Interviewer: The binder covers a stretch of Paenibacillus flagellar assembly factor FliW where strands and loops present hydrophobic side chains among charged ones.

The target is: MIISTSIWGDIEVNEKEVYRFEKGIPGFEETIEFVLLDQNEAPFYYLQSLQQKELSFVLVDPFIFYPEYEFELPDSETEELEIGSNLVVRSILTLHEQVENSTINLLAPLVFNPDNRQAKQVILHQTTYQTKHPLQPTKEDETIRSKEGE

The starting minibinder, 69 residues long, is: MEELFKRAGINLFLLAKRTDENGDEYVAYLNSDGLPDRIPADEISEEDRKELIKKGKKLLKKLKKKYLR

The predicted pose of the binder on its target:
Amino acid sequence: MIISTSIWGDIEVNEKEVYRFEKGIPGFEETIEFVLLDQNEAPFYYLQSLQQKELSFVLVDPFIFYPEYEFELPDSETEELEIGSNLVVRSILTLHEQVENSTINLLAPLVFNPDNRQAKQVILHQTTYQTKHPLQPTKEDETIRSKEGE
Amino acid sequence: MEELFKRAGINLFLLAKRTDENGDEYVAYLNSDGLPDRIPADEISEEDRKELIKKGKKLLKKLKKKYLR
């Protein structure tokens, strides 16, 4: 299918890459259908609205940047999404004018079920993860002379 | 323009008009803290939207060059 986007103009997408956010994304609840684009640029991905050409999120694979990242999906979310053995996790990237200061949202990952094409932004509870984690987790710590290394 | 860029962060992909519960038009976006936010629709022109998209594309290209192989 061909969809209109503000970033790429008209693009051809596979209908199998269309996901439904039945409750929408918080703050954007009126937009239900998105296409998840990889553009062969792993670990960067895009979530493009089918309804609004100007609505696109930049996503990353959080496990590439934070290998220790982990969470348990609450049973209610697992049941709502009908999660079996397959799931895809992406984090929303927020770009910064100095790109090394860009951040990702580890508190509220996007969870995709590729088997039924359902998705949801899940807000984690009882966690120390934040909405604003640096993409490079050690850079800001290294601006202080490394007393920790001694 | 820089003020709008700081408010909107670089989630430039979110400049569609919407109507709030009072009937007022706004543009929804993710702010620089990664949280949902709003700007009144009359505070952003079509030219501002185009410039934000252009700047966002440029910054995204920089970021990808740094992290992609």
């Amino acid at each position: 299918m061909i969809i209109s986007t503000s970033i790429w103009g008209d693009i051809e997408v596979n209908e199998k890459e269309v996901y439904r956010f039945e409750k929408g994304i918080p703050g954007f609840e009126e937009t239900i259908e998105f296409v998840l684009l990889d553009q062969n640029e792993a670990p960067f991905y895009y979530l493009q609205s089918l309804q609004q050409k100007e609505l696109s999120f930049v996503l990353v694979d959080p496990f590439i940047f934070y290998p220790e990242y982990e969470f348990e999906l609450p049973d209610s979310e697992t049941e709502e999404l009908e999660i079996g053995s397959n799931l895809v996790v992406r984090s929303i990237l927020t770009l910064h004018e100095q790109v090394e200061n860009s951040t990702i949202n580890l508190l509220a990952p996007l969870v995709f079920n590729p088997d039924n094409r359902q998705a949801k932004q899940v807000i984690l509870h009882q966690t120390t993860y934040q909405t604003k984690h640096p993409l490079q987790p050690t850079k800001e710590d290294e601006t202080i002379r490394s007393k920790e290394g001694e | 323009m820089e003020e709008l860029f700081k408010r909107a962060g670089i989630n430039l992909f979110l400049l569609a008009k919407r109507t709030d519960e009072n009937g007022d038009e706004y543009v929804a976006y993710l702010n620089s803290d990664g949280l949902p936010d709003r700007i009144p629709a009359d505070e952003i022109s079509e030219e501002d939207r185009k410039e934000l998209i252009k700047k966002g594309k440029k910054l995204l290209k920089k970021l990808k060059k740094k992290y992609l192989r």

What kind of evidence do we have?

Designer: All structures and outcomes here come from computation, and none is measured in a laboratory.

Interviewer: The starting design is our baseline. What do F13Y and A16Y do to it?

Designer: The predicted effect is neutral. In the binder's loop, Y13 keeps target I7 and V58 and reaches L95, but loses the backbone hydrogen bond to S56. On the first strand, the larger Y16 meets target F28, Q52 and L55. Gains may offset losses, and neither mutation is kept.

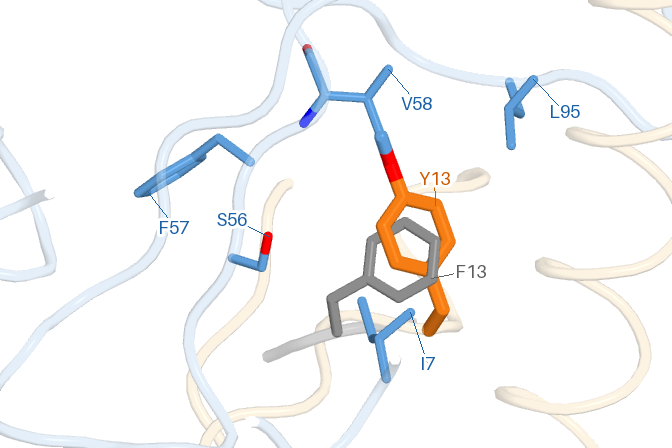
F13Y near target I7, S56, V58 and L95, with the old binder overlaid on the new pose, the old side chain gray, the new orange and target residues blue. Only one of the repeated predictions is pictured each time, with dashes for its possible hydrogen bonds; the description keeps to bonds found in a majority of the models.

Interviewer: What about F13I with Y67F?

Designer: This candidate matches the baseline in silico. I13 touches only target S56, without the backbone bond. On the second helix, F67 lacks tyrosine's hydroxyl and loses the hydrogen bond to target Q136, but still rests against F44 and F65, which may suffice.

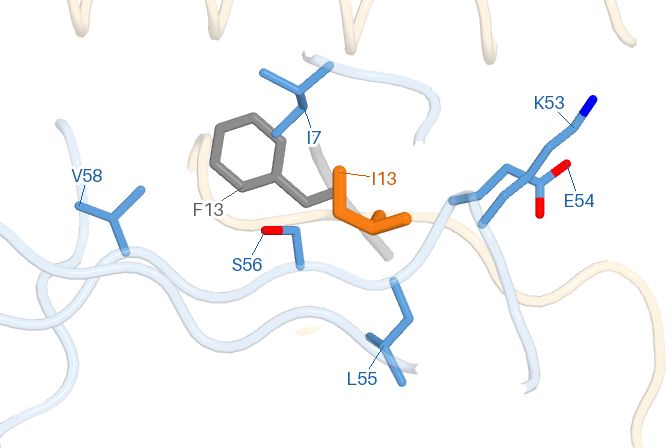
F13I near target I7, S56 and V58.

Interviewer: And K66L, on that helix?

Designer: It is predicted to be harmless, with no gain. Lysine only grazes target E100, and leucine only grazes V99, so the position seems peripheral.

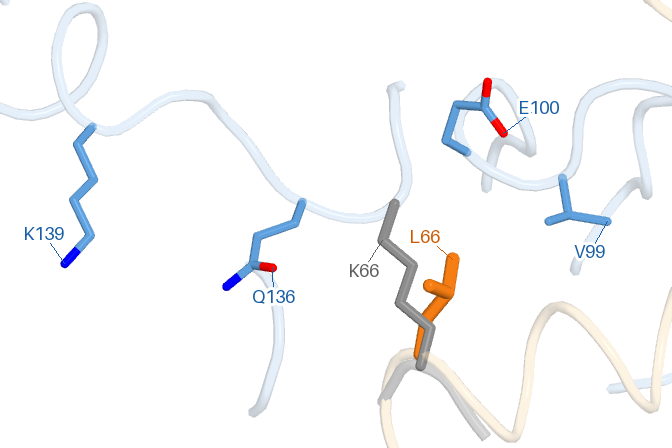
K66L near target V99 and E100.

Interviewer: How do F5W and L14M fare?

Designer: The prediction hardly moves. Position 5, in the first helix, has no lasting target contact either way. In the loop, M14 keeps target F57 but gives up F28, L55 and S56, suggesting that leucine's broader packing is dispensable.

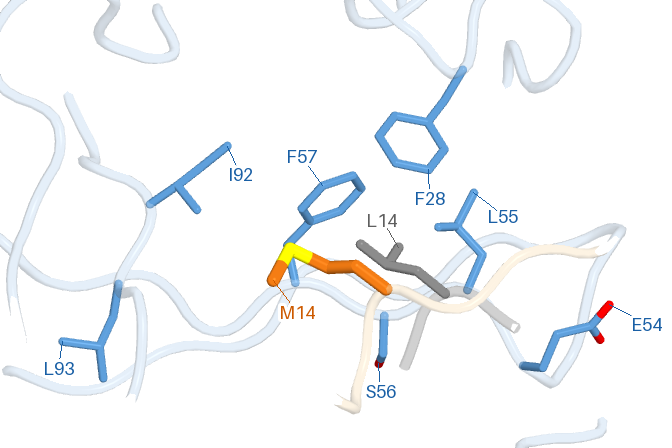
L14M near target F28, L55, S56 and F57.

Interviewer: What happens with R18Q?

Designer: It outperforms the baseline in silico. On the first strand, arginine lies against target F28 and hydrogen-bonds to Q52. Glutamine keeps F28, touches E30 and hydrogen-bonds to the backbone of G27, E29 and E30. Its shorter side chain, with an amide that both donates and accepts, probably suits this loop. The binder's L15 and T19 also gain backbone bonds to target E54 and E30, respectively. This candidate becomes the baseline.

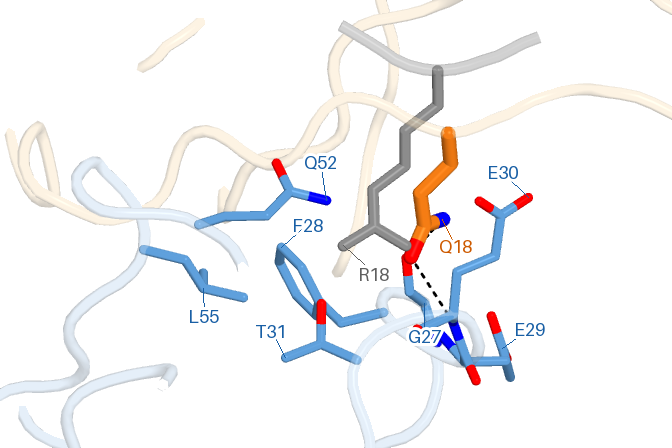
R18Q near target G27, F28, E29 and E30.

Interviewer: What about L15E with L60A?

Designer: The predicted effect is negative. In the loop, E15 loses the backbone bond to target E54, perhaps through charge repulsion. On the second helix, alanine loses leucine's packing against target Y46 and V58. Either mutation could be responsible.

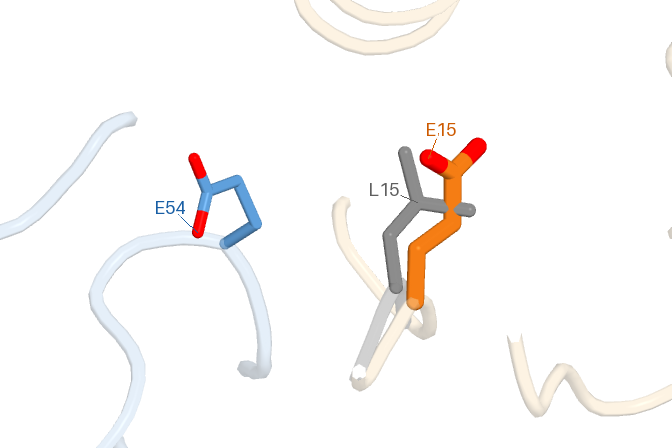
L15E beside target E54.

Interviewer: And K17R?

Designer: It makes no real predicted difference. Both residues bond to target Q52 through the backbone of the binder's first strand, so the side chain probably matters little.

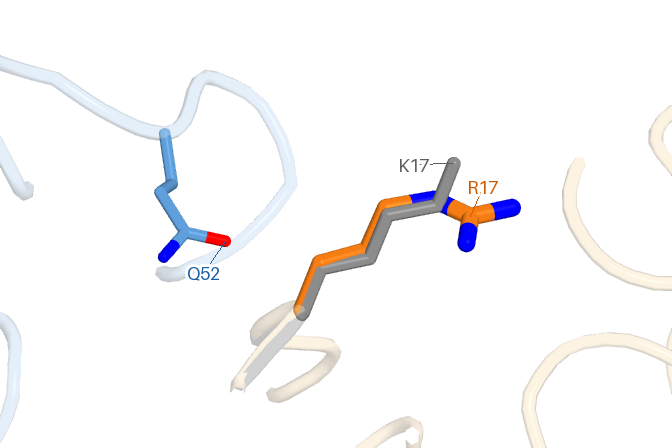
K17R beside target Q52.

Interviewer: How does L15I compare?

Designer: It ties with the baseline in silico. Isoleucine is similarly hydrophobic and preserves the backbone bond to target E54. Leucine stays.

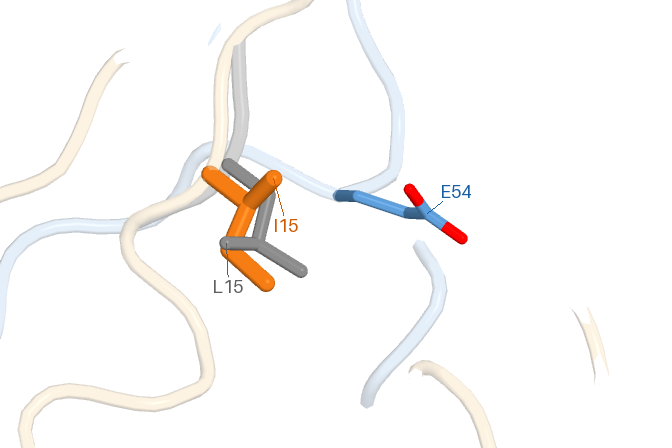
L15I beside target E54.

Interviewer: What does Y29Q do on the second strand?

Designer: It is predicted to be harmful. Both residues merely brush target F28, so direct contacts don't explain it. The effect may be indirect: binder A16 and Q18 lose their packing against F28, and Q18 its bond to target G27.

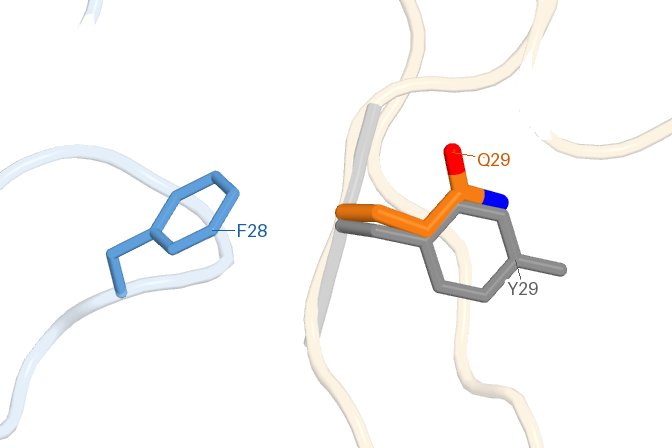
Y29Q beside target F28.

Interviewer: And G34D, on the third strand?

Designer: That candidate underperforms in silico. Aspartate gains a hydrogen bond to target T94, which glycine scarcely reaches. However, binder L15 loses its bond to target E54, and Q18 its bonds to target E29 and E30. Adding a side chain here may shift the binder.

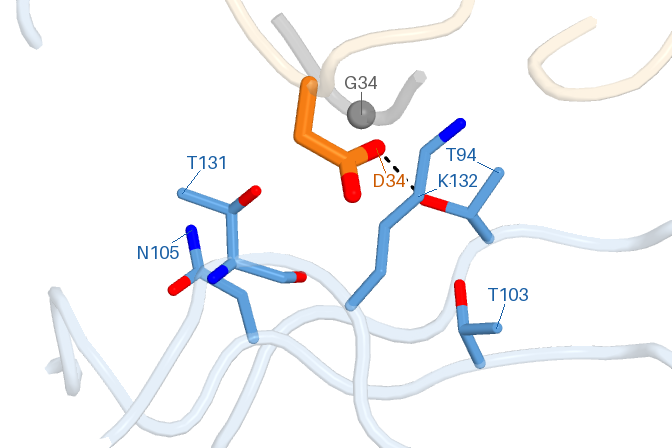
G34D near target T94, T131 and K132.

Interviewer: What about L63F?

Designer: The predicted effect is neutral. From the second helix, either residue contacts target F44, L93, L95, V99 and L135. This hydrophobic patch seems to accept a ring without rewarding it.

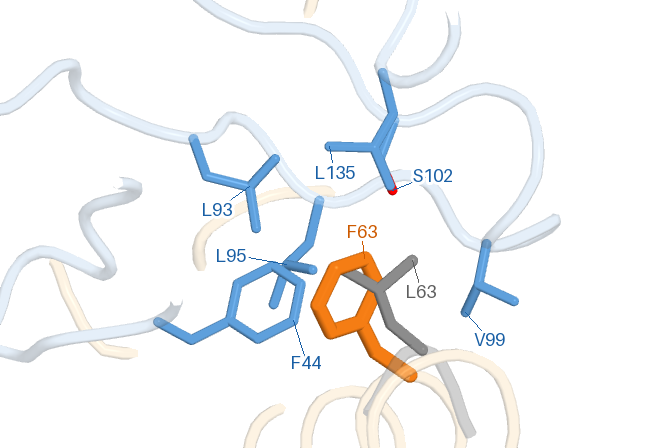
L63F near target F44, L93, L95, V99 and L135.

Interviewer: How do P36D and K64R do together?

Designer: They underperform by a wide margin in silico. On the third strand, proline sits against target P26 and G27, whereas aspartate holds no stable contact. On the helix, R64 trades lysine's salt bridge to target E41 and hydrogen bond to Y46 for bonds to the backbone of E41 and A42. Binder L15, K17 and Q18 also lose hydrogen bonds. A charge may suit proline's site poorly, though this pair cannot establish that.

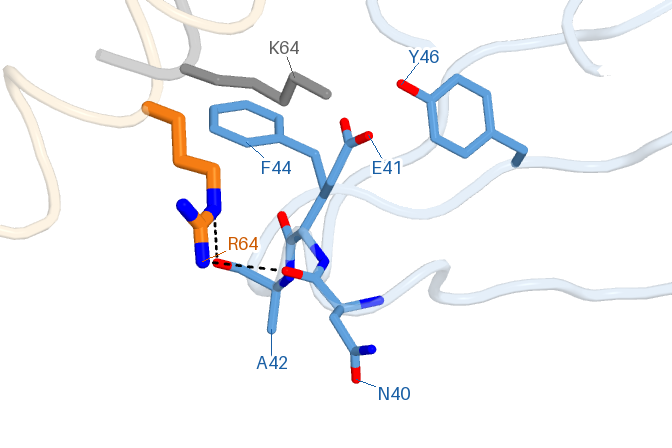
K64R near target E41, A42, F44 and Y46.

Interviewer: And L15E with L30K?

Designer: The pair is predicted to be harmful. This time E15 keeps its backbone bond to target E54, but binder R49 loses its salt bridge to that glutamate. On the second strand, K30 contacts target F28 and F57 as leucine does. The cost could come from an acid near E54, a charge against hydrophobic rings, or both.

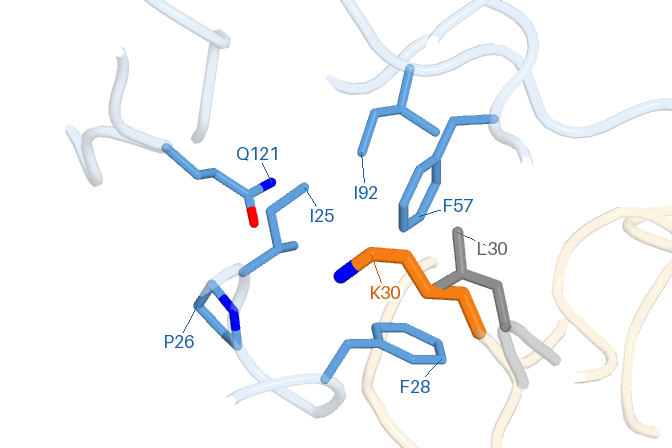
L30K near target F28, F57 and I92.

Interviewer: What comes of P36Y with K55H?

Designer: Their predicted effect is negative. Y36 keeps target P26 but exchanges G27 for F28, and binder Q18 loses its bond to G27. On the second helix, H55 offers target E97 only a hydrogen bond, replacing lysine's packing and salt bridge. Either change might matter.

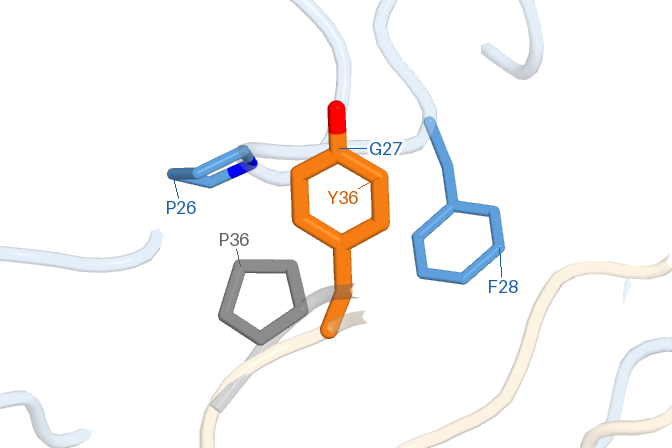
P36Y near target P26, G27 and F28.

Interviewer: What about K64R with L68P?

Designer: This comes out level with the baseline in silico. R64 keeps the salt bridge to target E41, while P68, at the helix end, loses leucine's contact with target F44. Since arginine is tolerated here, P36D looks the likelier cause of the earlier large drop.

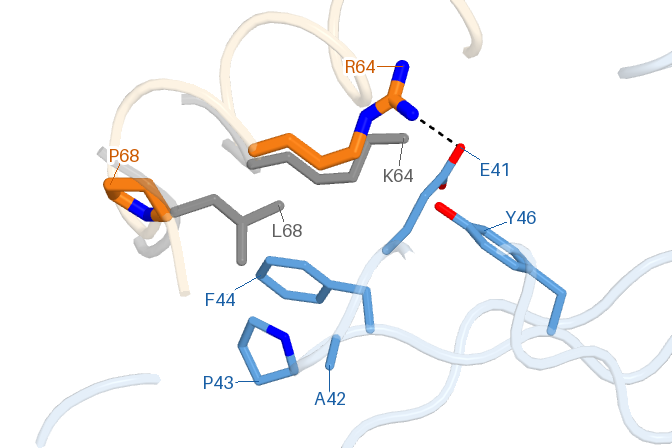
K64R and L68P near target E41, F44 and Y46.

Interviewer: And I10V with L30F?

Designer: The candidate underperforms in silico. In the loop, V10 retains target L95, H96 and E97. F30 adds target I92 to F28 and F57, but the backbone bond between binder L15 and target E54 disappears. The bulkier ring may displace that loop, although its effect isn't isolated.

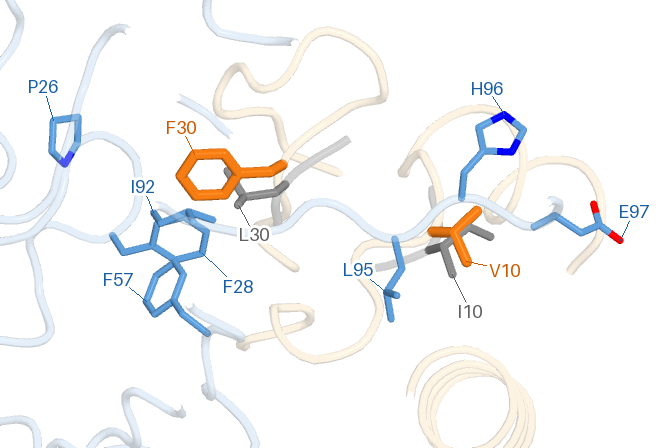
L30F and I10V with target F28, F57, I92, L95 and H96.

Interviewer: How about L12Y with L14S?

Designer: Together they are predicted to be helpful, and both are kept. In the loop, Y12 rests against target L95, where leucine has no lasting contact. S14 still touches target F57 and adds a backbone bond to S56, while binder L15 gains one to target L55. A smaller residue may let the loop pair more closely with the target's strand, but neither mutation can take sole credit.

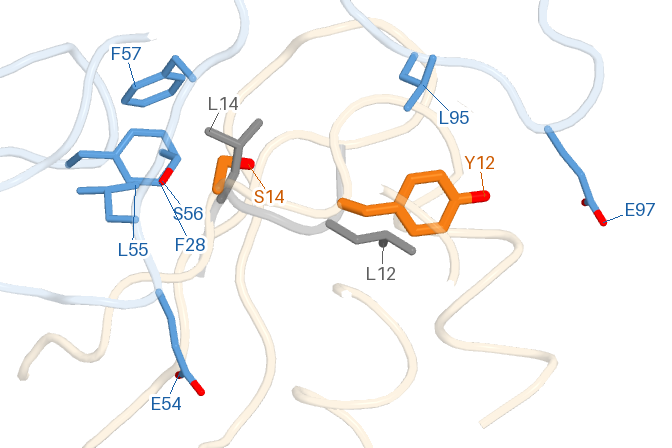
L14S and L12Y with target L55, S56, F57 and L95.

Interviewer: Which design is best overall?

Designer: The one carrying L12Y, L14S and R18Q. It far outperforms the starting design in silico, and its interface is predicted with confidence.

Its sequence is: MEELFKRAGINYFSLAKQTDENGDEYVAYLNSDGLPDRIPADEISEEDRKELIKKGKKLLKKLKKKYLR

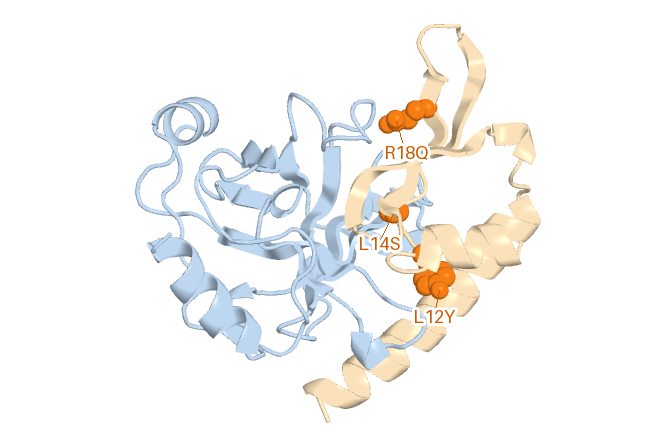
The final complex, with the target pale blue, the binder pale orange and the side chains of L12Y, L14S and R18Q as orange spheres.

Interviewer: So what does this target want from a binder?

Designer: The predictions favor hydrogen bonds to its backbone. Binder residues 13 to 15 pair with target E54 to S56, and glutamine at 18 engages the target loop from G27 to E30. They also favor tyrosine at 12 combined with a small serine at 14, leucine at 30 against target F28 and F57, and proline at 36 against target P26 and G27.

Along the second helix, they favor substantial hydrophobic side chains at 60, 63 and 67, facing the surface around target F44, Y46 and L95. Positive charges at 49, 55 and 64 meet target E54, E97 and E41, respectively.

They disfavor Y29Q and G34D. On the weaker evidence of paired mutations, they also disfavor glutamate at 15, lysine or phenylalanine at 30, aspartate or tyrosine at 36, histidine at 55 and alanine at 60. A new local contact seems a poor trade when it costs the hydrogen bonds made by binder residues 15 and 18.